User: Which surface does the binder cover? The target is an AtuA-like ferredoxin-fold domain-containing protein, and the binder is an 82-residue minibinder.

Target: MSDVLLCDYAHARAGDKGNILSVAVFAYDPEHYAWLARELTVERVAGCLAHRRIGTVRRFELPNLSGLNFVVENALEGGVNASPGIDRHGKSLSYALLDLRLPAPS

Starting binder: GEEEEESESEEIELFIKVLEKIADVVSEEKEKNGGDPKEFRELYADLWEALLKSEDELLEVLADKDEEFREKILKVVKEVLQ

Model: It covers a face made mostly of strands. The binder's first helix lies over target Ile20, Arg58, Phe60 and Val71, and its second runs from target Phe26 and Leu65 past Arg13 to Lys17. Every structure and outcome here comes from a computed prediction, with nothing measured experimentally. Each mutant of the binder is built on, and compared with, the best design so far.

User: Ala45 touches target Arg13, and Leu52 lies along target Gly15, Asp16 and Lys17. What do Ala45Gln and Leu52Gln do?

Model: The mutant ranks worse, so neither is kept. Gln45 hydrogen-bonds to target His11 and Gln52 to the backbone of target Asp16, but binder Arg41 loses a backbone hydrogen bond. The new polar contacts may not repay the cost of shedding water.

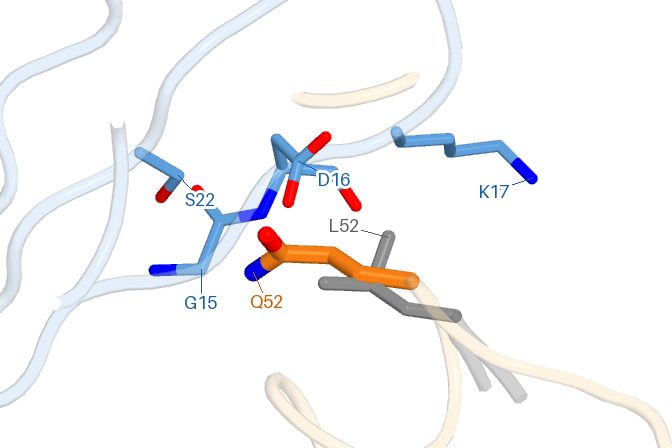
Leu52Gln beside target Gly15, Asp16 and Lys17, with the old side chain gray, the new one orange and target residues blue. Each close-up shows one of several predicted models, with close polar atoms joined by dashes; the text follows the consensus of the predictions, so the two can differ.

User: What about Glu5Arg with Asp46Glu? Glu5 has no lasting contact, while Asp46 forms a salt bridge with target Arg13.

Model: These are predicted to be harmful. Neither new residue holds onto the target. Glutamate keeps the charge, but its extra length may misplace it for the bridge.

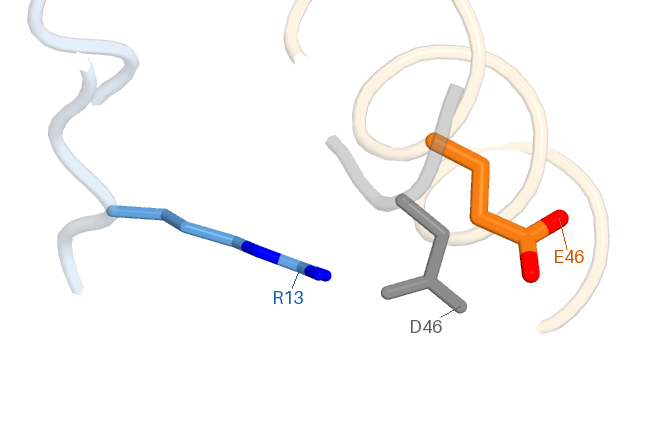
Asp46Glu with target Arg13.

User: Ile12 rests against target Ile20 and Glu73. Suppose Ile12Ala accompanies Ala45Gln, next to target Arg13?

Model: That is inferior by the score. Ala12 keeps the same neighbors, presumably with less nonpolar surface buried. Gln45 reaches target Phe26, while binder Asp46 loses its salt bridge, so either mutation could be responsible.

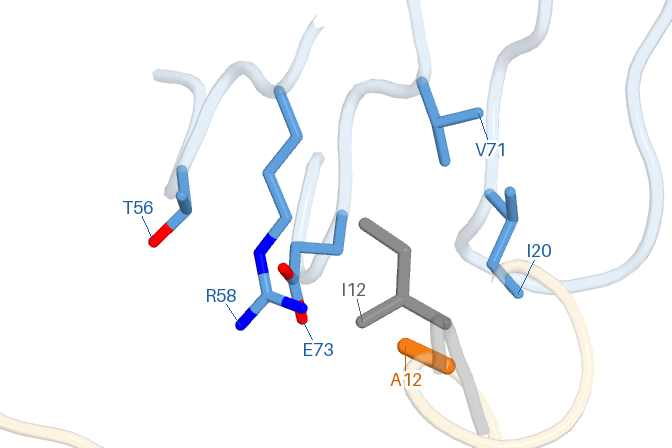
Ile12Ala near target Ile20 and Glu73.

User: And Leu19Tyr with Arg41Thr? Leu19 meets target Phe60. Arg41 lies against target Phe26 and Leu65 and hydrogen-bonds to the backbone of target Ala27 and Leu65.

Model: The pair ranks worse. Tyr19 contacts target Asn69 instead of Phe60, and Thr41 trades the backbone bonds for one to target His11. Other first-helix contacts disappear, perhaps because tyrosine is too bulky there.

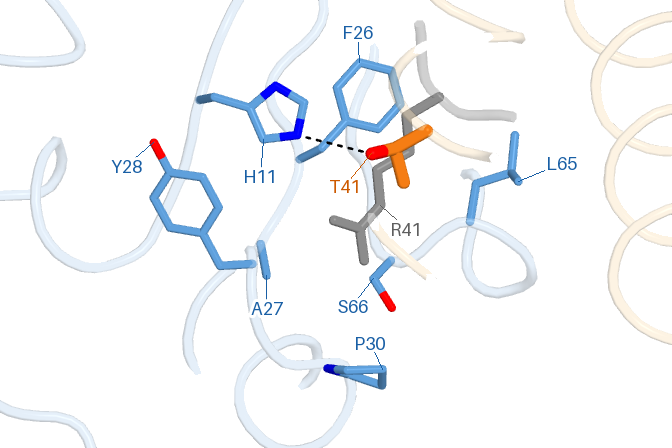
Arg41Thr among target His11, Phe26 and Leu65.

User: Ile16 contacts target Arg58, Phe60 and Val71. Tyr44 touches target Phe26, Leu62 and Leu65 and hydrogen-bonds to target Asn69. How do Ile16Val and Tyr44Trp fare?

Model: The prediction is that they are harmful. Val16 retains only target Phe60. Trp44 adds target Ala24 but lacks the bond to Asn69, and extra bulk apparently fails to offset these losses.

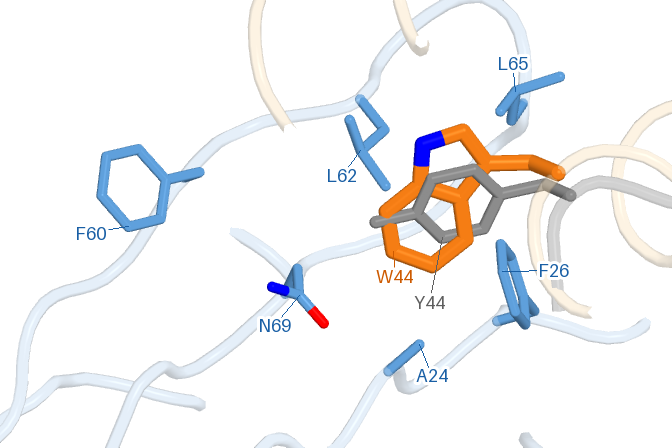
Tyr44Trp among target Ala24, Phe26, Leu62, Leu65 and Asn69.

User: What happens with Phe15His and Lys38Gly? Phe15 sits on target Ile20 and Ser22, and Lys38 has no stable partner.

Model: The design ranks worse. Neither replacement makes a lasting contact. Histidine may be too polar for this patch, and glycine could destabilize the second helix.

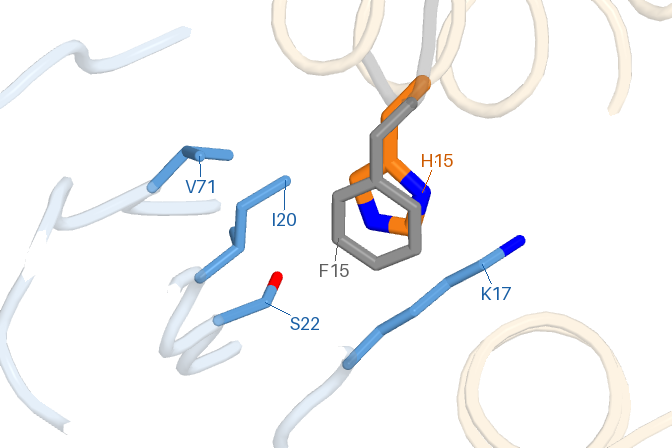
Phe15His near target Ile20, Ser22 and Val71.

User: Take Ile16Lys with Glu42Lys. Ile16 is on the target's Phe60 patch, while Glu42 only grazes target Arg13.

Model: This ranks far worse, and the binder can no longer be placed reliably. There are no contacts to interpret, though both lysines would bring positive charge near target arginines, and Lys16 would occupy a largely nonpolar site.

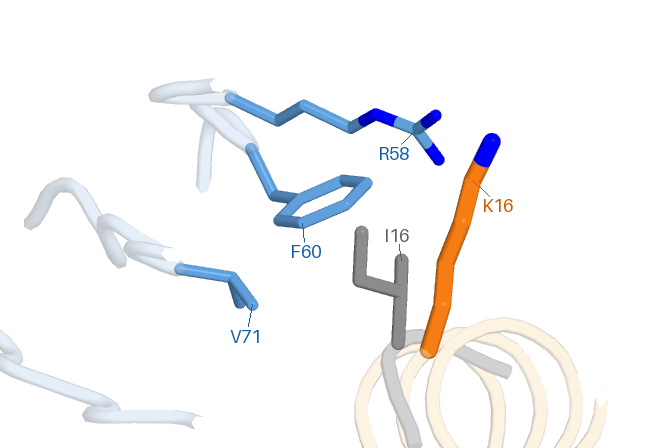
Ile16Lys with target Arg58, Phe60 and Val71.

User: Glu20 leans on target Phe60, and Phe40 brushes target Leu65. What of Glu20Lys and Phe40Pro?

Model: They are predicted to be harmless, but without a gain they are not kept. Lys20 still meets target Phe60, suggesting that chain length matters more than charge. Pro40 stays marginal, and its tolerance is surprising in a helix.

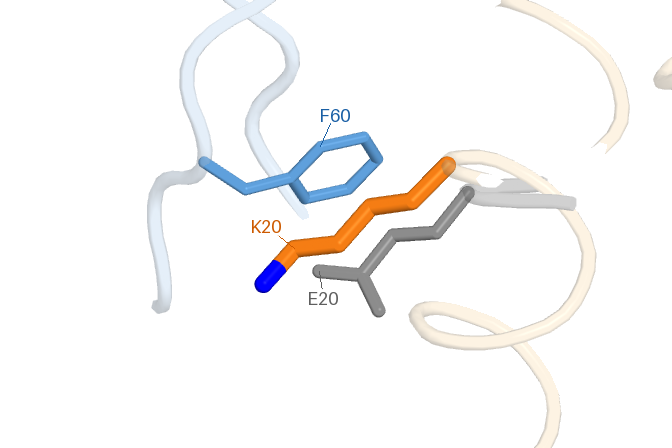
Glu20Lys beside target Phe60.

User: How about Glu5Asp and Glu8Trp? Glu5 is unengaged, and Glu8 scarcely reaches target Asn19.

Model: By the score, the mutant is inferior. Trp8 now rests against target Asn19 and Asp5 remains free. The contacts do not explain the decline.

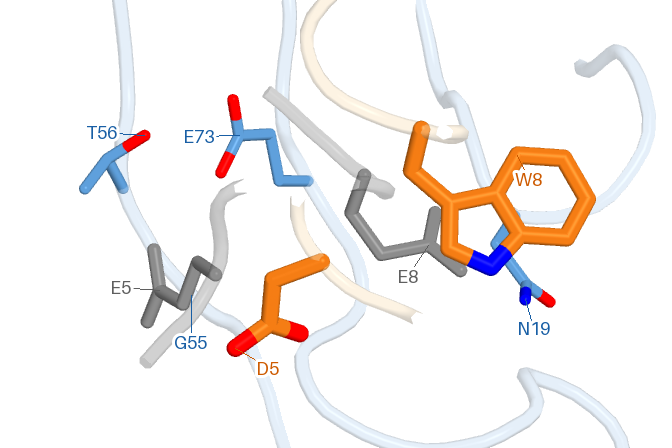
Glu8Trp and Glu5Asp near target Asn19 and Glu73.

User: Consider Ile12Asn and Tyr44His, replacing the residues against target Ile20 and Glu73 and against the target's Leu62 patch.

Model: Together they rank far worse. Asn12 keeps only target Ile20, His44 loses target Leu62 and Asn69, and binder Phe15 and Leu19 lose their packing. Smaller, more polar residues probably loosen both helices at once.

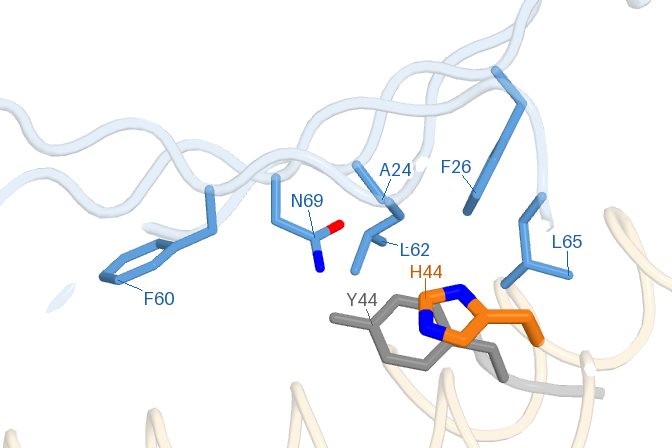
Tyr44His among target Phe26, Leu62, Leu65 and Asn69.

User: Glu13 forms a salt bridge with target Arg58, and Arg41 bonds to the target backbone. What if Glu13Lys and Arg41Glu reverse both charges?

Model: The ranking is about the same, and the starting design stays. Those interactions vanish, but Glu41 hydrogen-bonds to target His11, and binder Lys30 and Lys38 find target Asn64 and Tyr28. These gains may compensate.

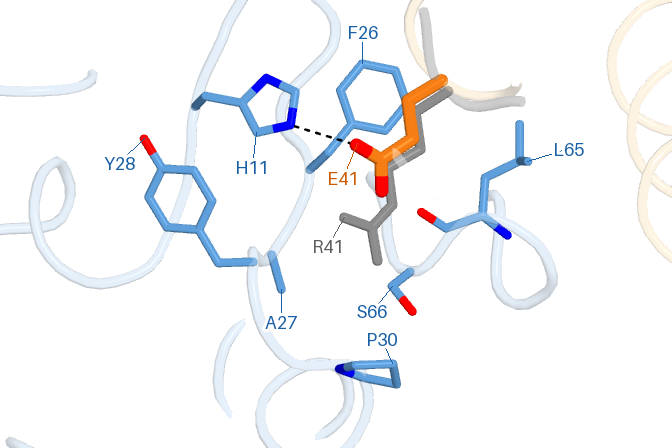
Arg41Glu near target His11, Phe26 and Leu65.

User: Does Glu5Tyr, at that unengaged position, work with Asp46Glu, at the bridge to target Arg13?

Model: The combination ranks worse. Tyr5 finds no steady partner, and Glu46 again misses the bridge. The repetition points toward aspartate's geometry, though position 5 changes both times.

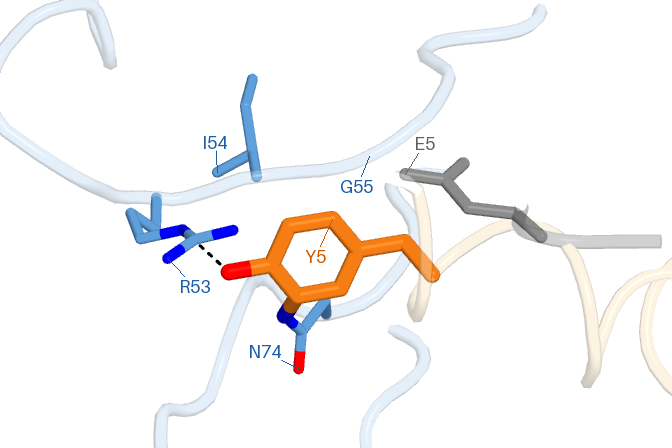
Glu5Tyr near target Arg53, Gly55 and Asn74, with the old binder overlaid on the new pose.

User: What do Glu11Tyr and Ile12Ser give? Glu11 skims target Ile20, which Ile12 contacts along with target Glu73.

Model: A design that is inferior by the score. Tyr11 only brushes target Lys17, and Ser12 loses target Glu73. Alanine, asparagine and serine at position 12 all appear in poorer mutants, suggesting a need for nonpolar bulk.

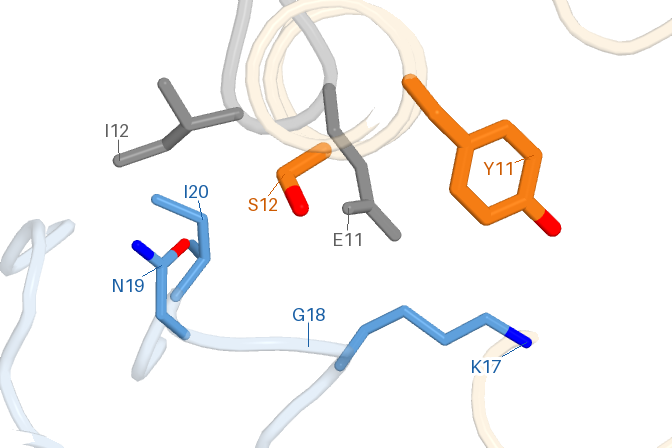
Ile12Ser and Glu11Tyr near target Lys17 and Ile20, with the old binder overlaid on the new pose.

User: And Glu20Asp with Phe40Ile, where the old residues rest on target Phe60 and graze target Leu65, respectively?

Model: Those are predicted to be harmful. Asp20 leaves target Phe60, Ile40 has no steady contact, and binder Phe15 and Ile16 lose some packing. Unlike lysine, aspartate may be too short to lie across the ring.

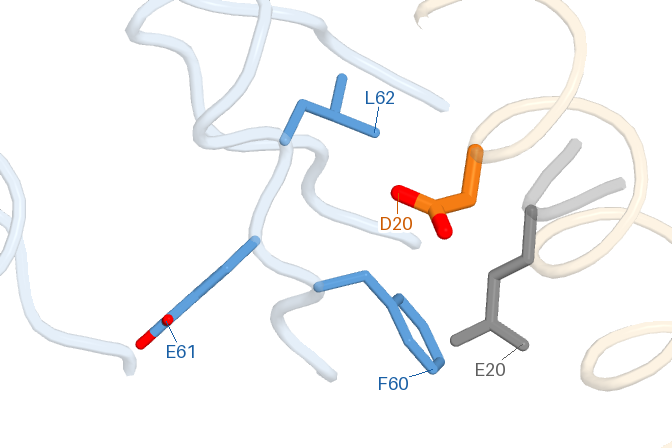
Glu20Asp near target Phe60 and Glu61.

User: Arg41 spans target Phe26, Ala27 and Leu65, and Ala45 touches target Arg13. What follows from Arg41Ala and Ala45Met?

Model: The score hardly changes, so neither is adopted. Ala41 keeps only target Phe26, while Met45 extends to target Ala24 and Phe26. Methionine's packing may make up for the missing arginine.

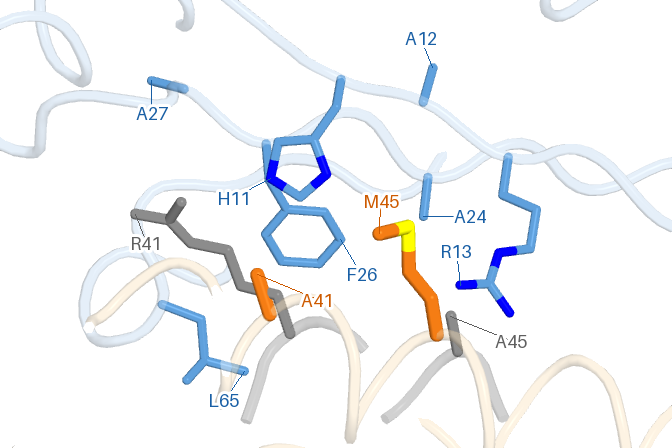
Arg41Ala and Ala45Met near target Arg13, Ala24 and Phe26.

User: Ser27 touches target Asn64. How does Ser27Val do alongside Arg41Thr, at the Phe26 and Leu65 patch of the target?

Model: It ranks worse. Val27 adds target Leu65, but Thr41 keeps only target Phe26. Since other mutants tolerate losing arginine, the cause may be that valine and threonine, branched near the backbone, suit helices poorly.

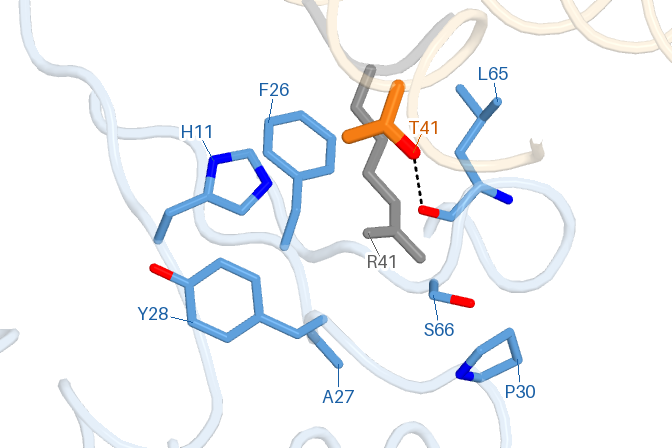
Arg41Thr near target Phe26, Ala27 and Leu65.

User: Trp48 covers target Arg13, Ala14, Gly15 and Ser22, and Leu52 follows target Gly15 to Lys17. What about Trp48Thr with Leu52Met?

Model: This mutant ranks far better and becomes the best design so far. Thr48 has no steady contact, while Met52 keeps leucine's partners and adds target Ser22. Binder Tyr44 gains target Ala24, and binder Glu49 gains target Ala14. Removing the large ring may let the helix settle closer as flexible methionine fills in, but the two contributions cannot be separated.

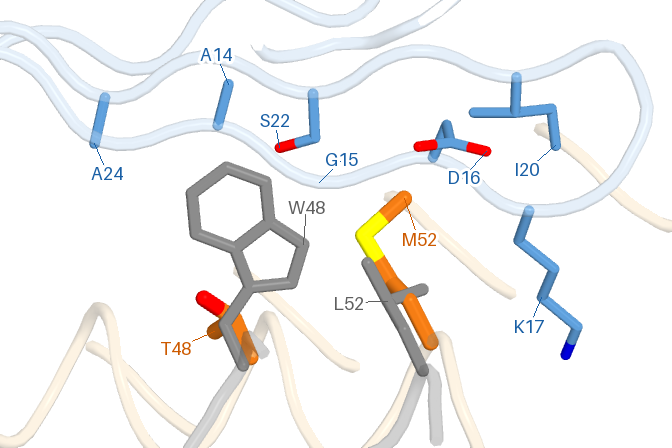
Leu52Met and Trp48Thr near target Ala14, Gly15, Lys17 and Ser22.

User: On that design, what do Glu13Ala and Phe40Leu do? Glu13 pairs with target Arg58, and Phe40 is just within reach of target Leu65.

Model: They make it inferior by the score and are dropped. The bridge disappears, Leu40 stays marginal, and binder Phe15, Val26 and Tyr44 lose some packing. Given the earlier tolerance of Glu13Lys, the bridge alone may not explain this.

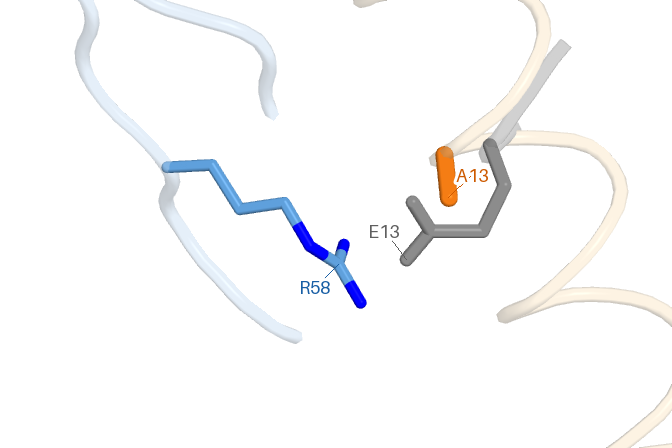
Glu13Ala with target Arg58.

User: Ser9 has no steady partner, and Phe15 now contacts target Ile20, Ser22 and Val71. How do Ser9Glu and Phe15Leu compare?

Model: They are predicted to be helpful, and both are kept. Glu9 comes just within reach of target Arg58, Leu15 only lightly touches target Ile20 and Val71, and binder Glu11 settles against target Ile20. Favorable charge or reduced crowding could contribute, though neither is isolated.

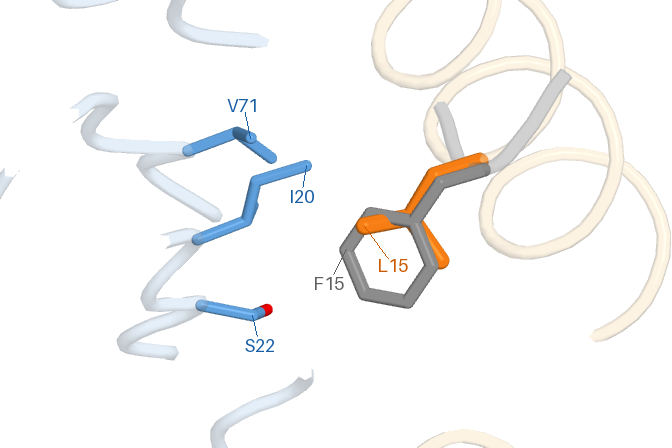
Phe15Leu near target Ile20, Ser22 and Val71.

User: Which design is best overall?

Model: The one carrying Ser9Glu, Phe15Leu, Trp48Thr and Leu52Met. It ranks far better than the start, and its interface is confidently predicted.

Final binder: GEEEEESEEEEIELLIKVLEKIADVVSEEKEKNGGDPKEFRELYADLTEALMKSEDELLEVLADKDEEFREKILKVVKEVLQ

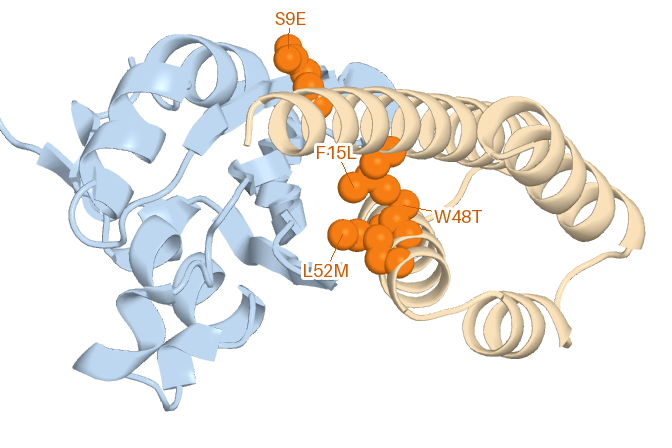
The final complex, with the target pale blue, the binder pale orange and side chains that differ from the start as orange spheres.

User: So what does this target want from a binder?

Model: On the first helix, the predictions favor nonpolar Ile12, Ile16 and Leu19 against target Ile20, Val71 and Phe60, with a long side chain at position 20. On the second, they favor Tyr44, which packs against target Leu62 and Leu65 and hydrogen-bonds to target Asn69, and small Thr48 paired with flexible Met52 along target Gly15 to Lys17. Acidic residues complement the target's arginines: binder Asp46 and Glu49 at Arg13, and binder Glu13 at Arg58. Binder Arg41 is well connected but replaceable in some combinations.

The predictions disfavor small or polar residues at positions 12 and 16, histidine at 15 or 44, and glutamate at 46. Because the mutations come in pairs, these preferences are inferences. More contact is not automatically favored, since the largest predicted gain comes in a mutant that gives up a well-packed tryptophan.